Side-chain replacements in a nanobody against a pyridoxamine 5'-phosphate oxidase domain protein

The target is a pyridoxamine 5'-phosphate oxidase N-terminal domain-containing protein from the Terrabacteria group.

Target sequence: MPGLSDVQRGPSFHGFLAERHLATLTLVRSDGRPHVTPVGFTWSDDEECARVITWSGSVKARMLAAGPLEAAICQVDGGRWLTIEGNAEVSGDPAACRSAVEAYAVRYRPPKDRGPDRRVITVTAARLLGSTGLLYGS

Starting nanobody, numbered sequentially: QVQLVESGGGLVQSGDSLRLSCTASGRTSNIVIMGWYRQAPGKRRELVADIQSSGRTYYADSVKGRFTISRDNTKDTVYLQMNSLKPEDTAVYYCNALYGYELKKYWGKGTQVTVSS

Predicted starting complex, target first:
């Protein structure tokens, strides 16, 4: 199984993650059942993580308020696909939320102002799966 | 470093057409999206249209059916065909490119489009 050190994160990888697509976020509940919702996200290559913006009232934020969960983000466009597998944590820290909101606005559009209800979910990547051209192409 | 050069702006009358072009130069291999924003006096800069390297397009509601964006990938050039122009379309039009790595945006210096009634 390819880990992060086994893949090339070249222009094709970064290009796919900059294109405007929605993805699914899967969180694994403590009883093993999946929770799956559509999300936007942004990738930070330096931190090897994906960020999902949300708000304190969302089911995903409430689930993560109880502690970290295993997670996957999957983005698909035709025959191209990428899954980021890792551990998800939620934060309401104002600086972290502002950073995530700014990145989201660049990739998508400025999001609704949630004030103190803004939350960011960070999925720290442990594994990347996907189309060969995205993981091993130039 | 990517440089963007716009052309094609000018003064036209309501109902006229204009075609804007924008050519990217420099390290262009990882430009994912090219497009056009506009800014009218006293207003915020707004997205007009963009096109991804895949060919997928987006248009603001205010220009749908009147404007057409296209891209020549061999020349790293994006075009905006603006038909049925209205005084409300008067603005400085800025070319924009989104570079894939760390979501870096590049901007042109802008070209003025003025539509008189």
């Amino acid at each position: 199984m390819p880990g992060l050190s086994d893949v090339q994160r070249g222009p094709s990888f970064h290009g796919f993650l900059a294109e405007r697509h929605l993805a699914t976020l899967t969180l694994v509940r403590s009883d093993g059942r999946p929770h799956v919702t559509p999300v936007g996200f942004t990738w930070s290559d330096d931190e090897e993580c994906a960020r999902v913006i949300t708000w304190s009232g969302s089911v995903k934020a409430r689930m993560l308020a109880a502690g970290p969960l295993e997670a996957a983000i999957c983005q698909v466009d035709g025959g191209r696909w990428l899954t980021i597998e890792g551990n998800a944590e939620v934060s309401g820290d104002p600086a972290a939320c502002r950073s995530a909101v700014e990145a989201y606005a660049v990739r998508y559009r400025p999001p609704k102002d949630r004030g103190p209800d803004r939350r960011v979910i960070t999925v720290t990547a442990a594994r990347l799966l996907g189309s060969t051209g995205l993981l091993y192409g130039s | 470093q990517v440089q963007l050069v716009e052309s094609g702006g000018g003064l036209v009358q309501s109902g006229d057409s204009l075609r804007l072009s924008c050519t990217a130069s420099g390290r262009t291999s990882n430009i994912v999206i090219m497009g056009w924003y506009r800014q009218a006096p006293g207003k915020r800069r707004e997205l007009v249209a963009d096109i991804q390297s895949s060919g997928r397009t987006y248009y603001a509601d205010s220009v749908k059916g009147r404007f057409t964006i296209s891209r020549d990938n061999t020349k790293d050039t994006v075009y905006l065909q603006m038909n049925s122009l209205k005084p409300e379309d008067t603005a400085v039009y800025y070319c924009n490119a989104l570079y894939g790595y760390e979501l870096k945006k590049y901007w042109g210096k802008g070209t003025q489009v003025t539509v008189s009634s």

All structures and binding effects described here are computed and would need to be confirmed by experiment.

The first round makes the replacement G100Y in the nanobody's CDR3, and predicted affinity falls sharply. The glycine only grazes target residues H14 and A18, and with tyrosine no reliable binding pose emerges. A large ring may not fit so close to this helix, or the loop may need glycine's flexibility.

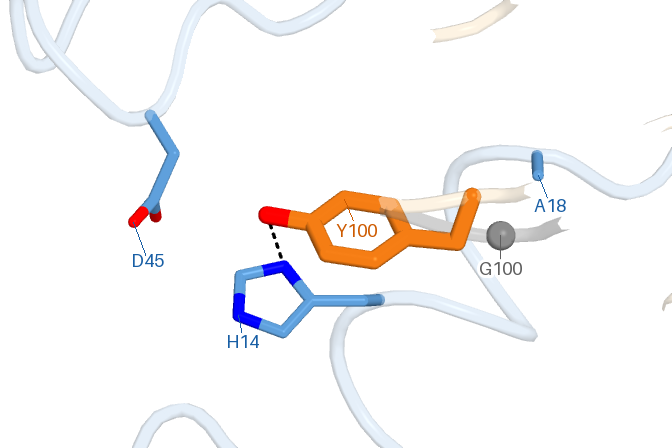
G100Y near target H14, A18 and D45, with the old side chain gray, the new one orange and target residues blue. Each close-up shows one of several predicted models, with close polar atoms joined by dashes; only those that persist from model to model count as bonds in the text.

The second round combines D50Y in CDR2 with Y101W in CDR3. The pair is predicted to weaken binding greatly. D50 forms a salt bridge with target R20, while Y101 rests against target H14 and D45 and hydrogen-bonds to D46. Both polar links are presumably forfeited, but the pose is uncertain and neither replacement can be blamed alone.

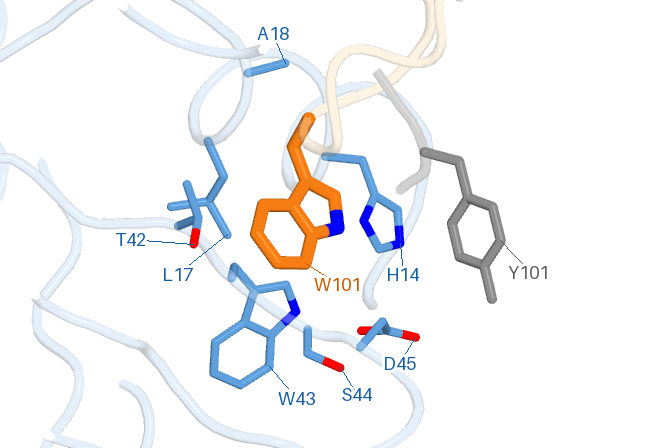
Y101W, overlaid on the earlier pose, near target H14, W43 and D45.

With Y58F in CDR2 and Y101N together, predicted affinity decreases. Y58 lies against target R109 and hydrogen-bonds to it, using a hydroxyl that phenylalanine lacks. Asparagine at 101 offers less reach and surface than tyrosine. Either loss could matter, and the modelled complex is too uncertain to separate them.

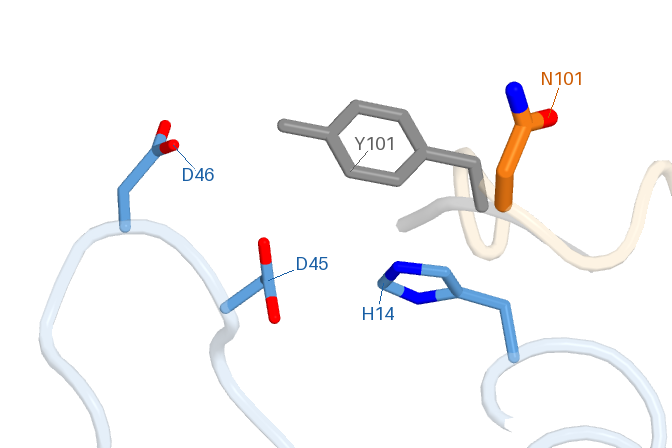
Y101N beside target H14, D45 and D46.

Next comes V32L in CDR1, which is predicted to bind much more weakly. Valine sits against target G15 and A18, small residues that let a partner come close to the helix. Leucine gives no dependable pose, perhaps because its extra length holds the surfaces apart.

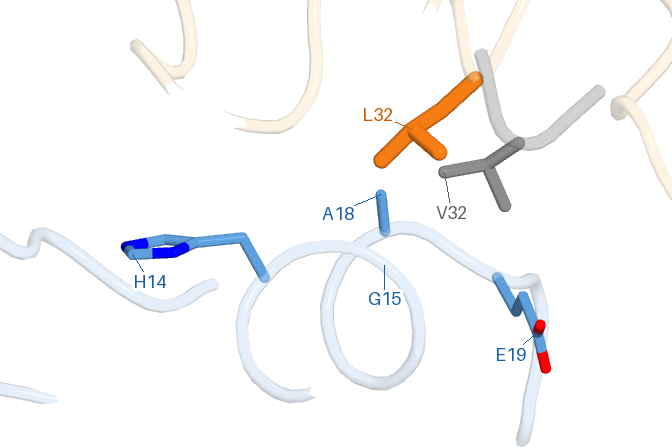
V32L beside target H14, G15, A18 and E19.

The fifth round tests Y101G, and predicted affinity drops steeply. Glycine has no side chain to cover target H14 and D45 or to reach D46. No clear binding arrangement remains, which suggests that these contacts help anchor CDR3.

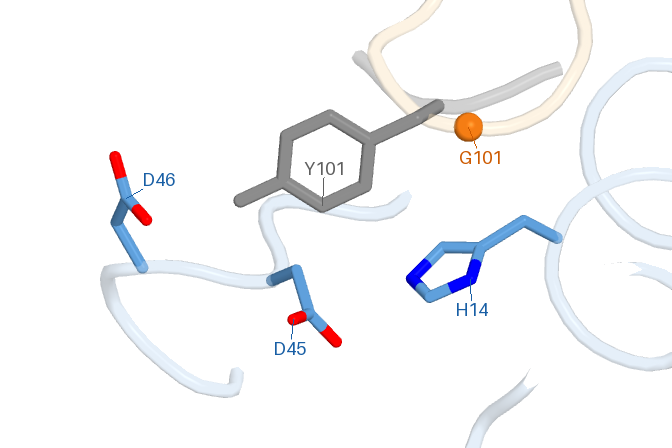
Y101G with target H14, D45 and D46.

Pairing V32I with E102Y in CDR3 is predicted to weaken binding markedly. Isoleucine adds bulk where valine meets target G15 and A18, and tyrosine displaces a glutamate that hydrogen-bonds to the backbone of target D45. The complex cannot be placed reliably, and either change could be responsible.

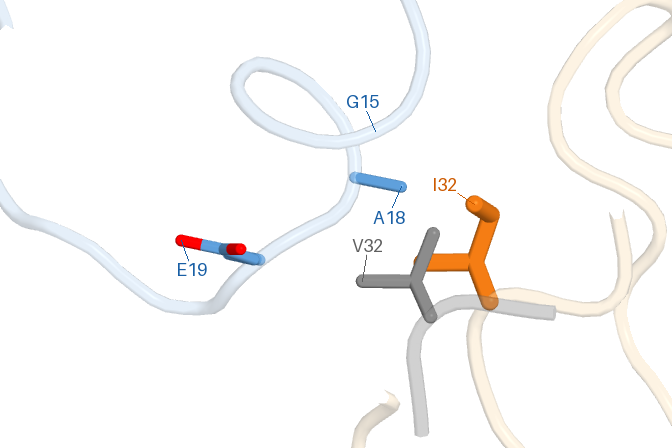
V32I near target G15, A18 and E19.

For E102N alone, predicted affinity also falls far. The glutamate lies near the like charge of target D46, so a neutral residue might seem attractive, yet asparagine yields no trustworthy pose. Its shorter side chain may be unable to keep the hydrogen bond to the target's D45 backbone.

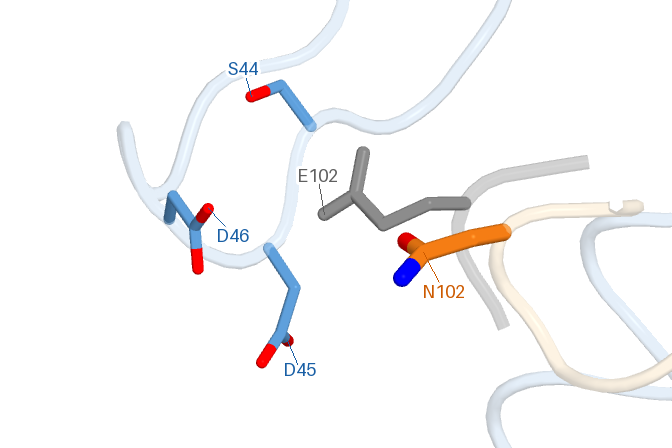
E102N, overlaid on the earlier pose, with target S44, D45 and D46.

The eighth round joins Y58Q with L98I in CDR3, and this variant is predicted to bind far more weakly. Glutamine can hydrogen-bond but has no ring to lay against target R109. Isoleucine moves the branch point of a side chain that just brushes target A18 and V106. Without a settled pose, the cause stays open, and the starting nanobody remains the best design so far.

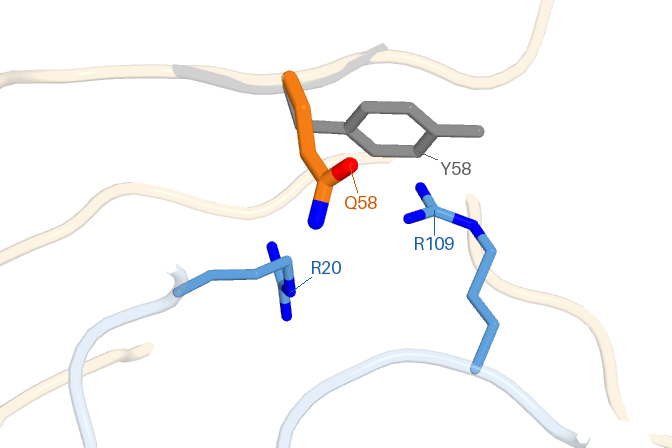
Y58Q, overlaid on the earlier pose, near target R20 and R109.

The replacement S54T in CDR2 is predicted to strengthen binding. Serine makes no persistent contact with the target, whereas threonine lightly touches target E19 and R80. Its added methyl group may fill a little space or steady the loop, though such faint contacts do not fully explain the gain. T54 is carried forward.

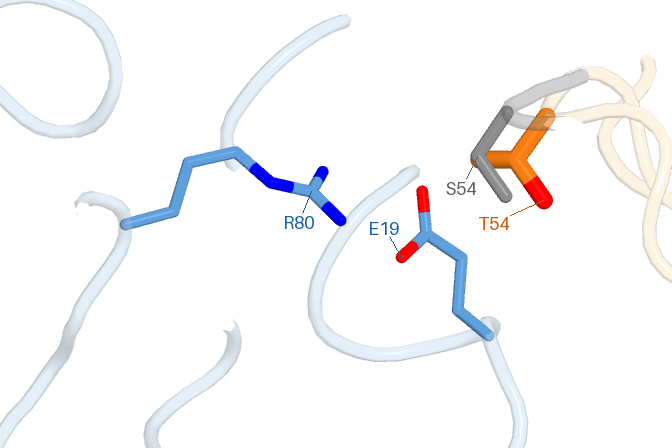
S54T beside target E19 and R80.

On that background, I33R in CDR1 raises predicted affinity. Isoleucine makes only glancing contact with target A18 and R20. Arginine lies along R20 and hydrogen-bonds to the target backbone at V106 and R107, which probably outweighs the repulsion between R33 and R20. Elsewhere, binder L103 gains contact with target A103 and V106, while binder N30 leaves target P11 and binder V32 leaves target A18 and E19. This becomes the best design so far.

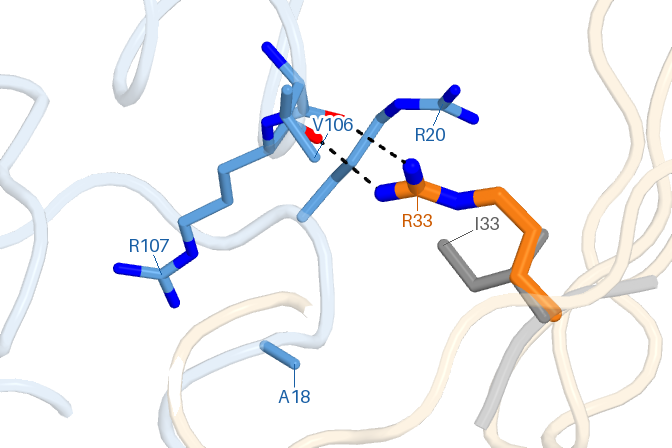
I33R among target A18, R20, V106 and R107.

The eleventh round adds R56N in CDR2 and L103Y in CDR3, and predicted affinity increases again. Asparagine gives up the salt bridge from R56 to target D77 and finds no lasting partner. Leucine at 103 makes only packing contacts, with target A18, T42, A103 and V106. Tyrosine packs against A18, T42, V106 and R107 and also hydrogen-bonds to the target backbone at L17 and W43, while binder T54 settles against target E19. A ring with a polar tip seems well suited to this site, but the gain belongs to the pair, and both are kept.

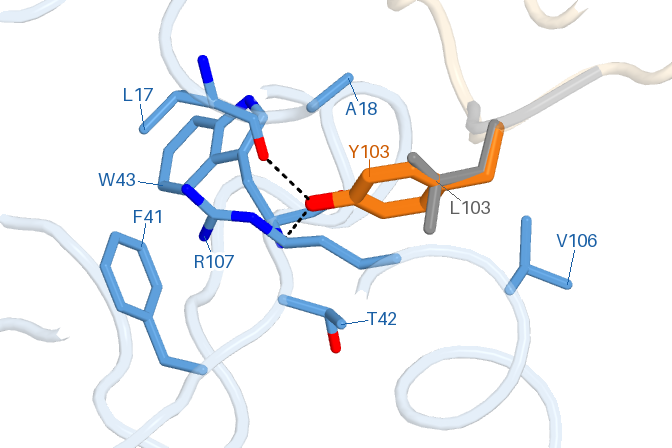
L103Y surrounded by target L17, A18, T42, W43, V106 and R107.

Compared with that design, Y103T is predicted to bind much more weakly. Threonine loses the backbone hydrogen bonds and merely skims target V106. Binder R33, T54 and Y101 also lose contacts, with target A18, E19 and D45 respectively. A hydroxyl is apparently of little use here without the ring that carries it into the site.

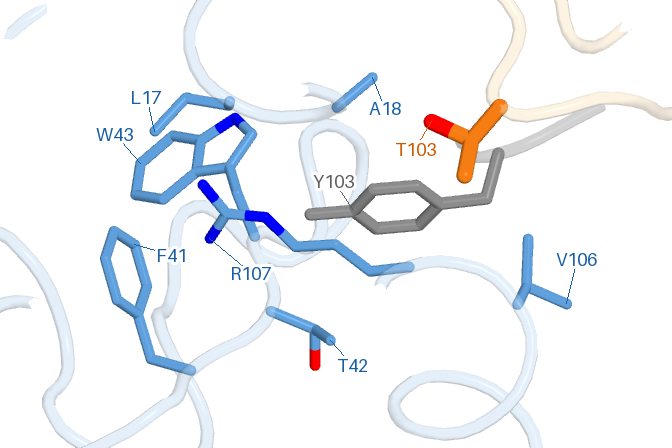
Y103T with target L17, A18, T42, W43, V106 and R107.

Combining L98E with Y103K brings a large fall in predicted affinity. L98 by now rests on target V106, so glutamate would put a charge against a nonpolar side chain. Lysine at 103 trades the ring for a flexible, charged chain close to target R107. Both are plausible penalties, but no credible pose is available to tell them apart.

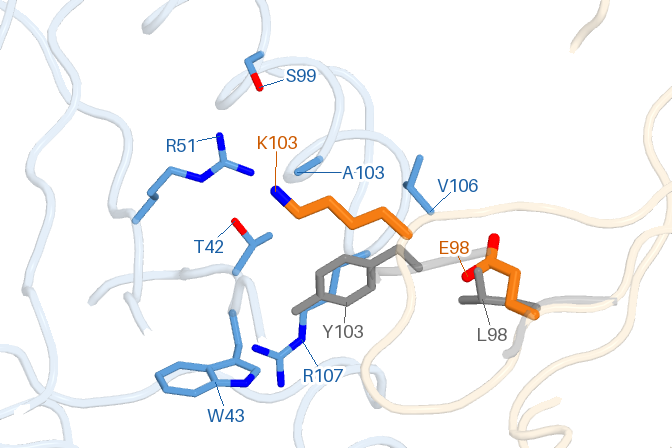
Y103K and L98E, overlaid on the earlier pose, near target T42, W43, V106 and R107.

With Y101K, predicted affinity is essentially unchanged. Lysine preserves the packing on target H14 and D45 and exchanges the hydrogen bond to D46 for a salt bridge with D45. The position therefore seems to accept a long side chain with a partner group for the acidic loop, even without a ring. The best design so far retains Y101.

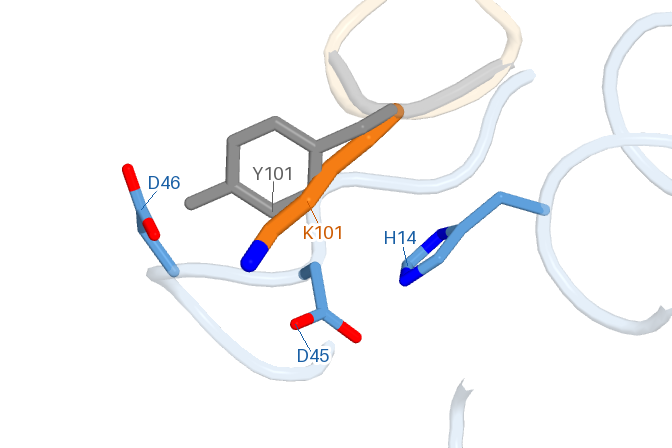
Y101K beside target H14, D45 and D46.

The fifteenth round tries Q52T in CDR2, which is predicted to weaken binding substantially. Glutamine lies against target R20 and hydrogen-bonds to its backbone, whereas the shorter threonine contacts target E19 instead. Binder R33 loses its packing on R20, and binder Y103 its packing on target A18. New contacts, including a hydrogen bond from binder T54 to E19, appear not to compensate.

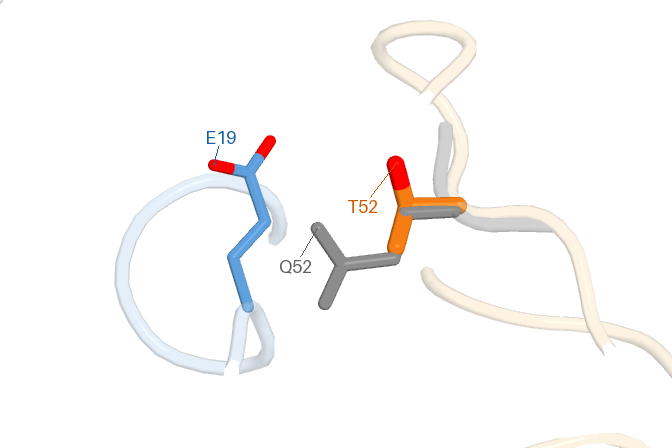
Q52T beside target E19, with the earlier binder overlaid on the new pose.

When L98G is combined with Y103L, predicted affinity decreases sharply. Glycine removes the side chain that covers target V106, and leucine cannot make tyrosine's hydrogen bonds to target L17 and W43. The pose becomes uncertain. Earlier designs docked with leucine at 103, so losing L98 may contribute, but this round does not isolate it.

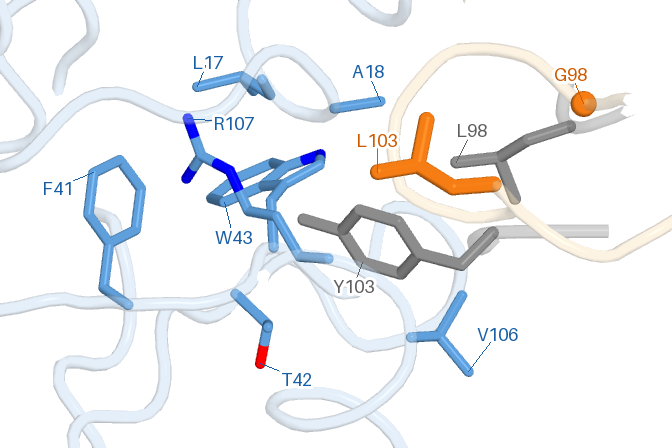
Y103L and L98G, overlaid on the earlier pose, near target L17, A18, W43 and V106.

The seventeenth round restores the original isoleucine with R33I, and predicted affinity falls greatly. In the best design so far, arginine hydrogen-bonds to the target backbone at A18, V106 and R107 and lies along R20. Isoleucine only brushes A18 and R20, and small packing gains elsewhere apparently cannot make up the difference. This supports the value of arginine's long reach and hydrogen-bonding tip.

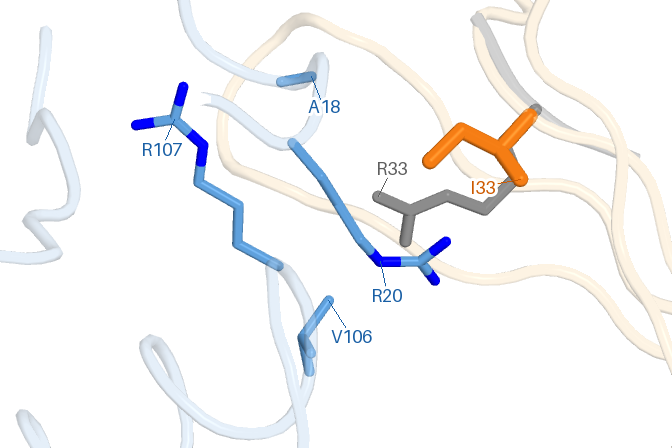
R33I among target A18, R20, V106 and R107.

The best design overall is the one from the eleventh round, carrying I33R, S54T, R56N and L103Y. It has a confidently modelled interface and is predicted to bind much more tightly than the starting nanobody.

Final sequence: QVQLVESGGGLVQSGDSLRLSCTASGRTSNIVRMGWYRQAPGKRRELVADIQSTGNTYYADSVKGRFTISRDNTKDTVYLQMNSLKPEDTAVYYCNALYGYEYKKYWGKGTQVTVSS

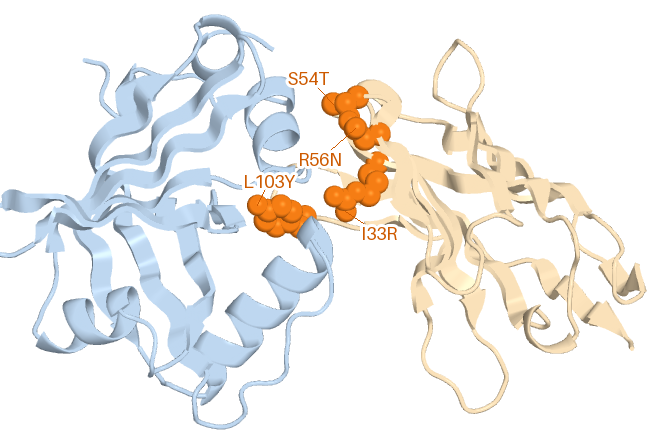
The final complex, with the target pale blue, the nanobody pale orange and the changed side chains as orange spheres.

Against this target, the predictions favor long side chains that both pack and hydrogen-bond to its backbone. On the binder, these are arginine at 33 for target A18, V106 and R107, glutamine at 52 for target R20, and tyrosine at 103 for target L17 and W43. At the target's acidic D45 and D46, they favor glutamate at binder position 102 and tyrosine or lysine at 101. Near the helix bearing target H14 to A18, they favor small residues, with valine at binder position 32 and glycine at 100, while threonine suits position 54 beside target E19.

Binder D50, Y58 and L98, facing target R20, R109 and V106, are sensible to keep, although each was replaced only alongside another change. The salt bridge to target D77 appears dispensable, at least with Y103 present. The predictions argue against adding bulk at binder positions 32 and 100, shortening the side chains at 33, 52, 102 and 103, leaving 101 without a side chain, or removing a residue merely because a like charge lies nearby.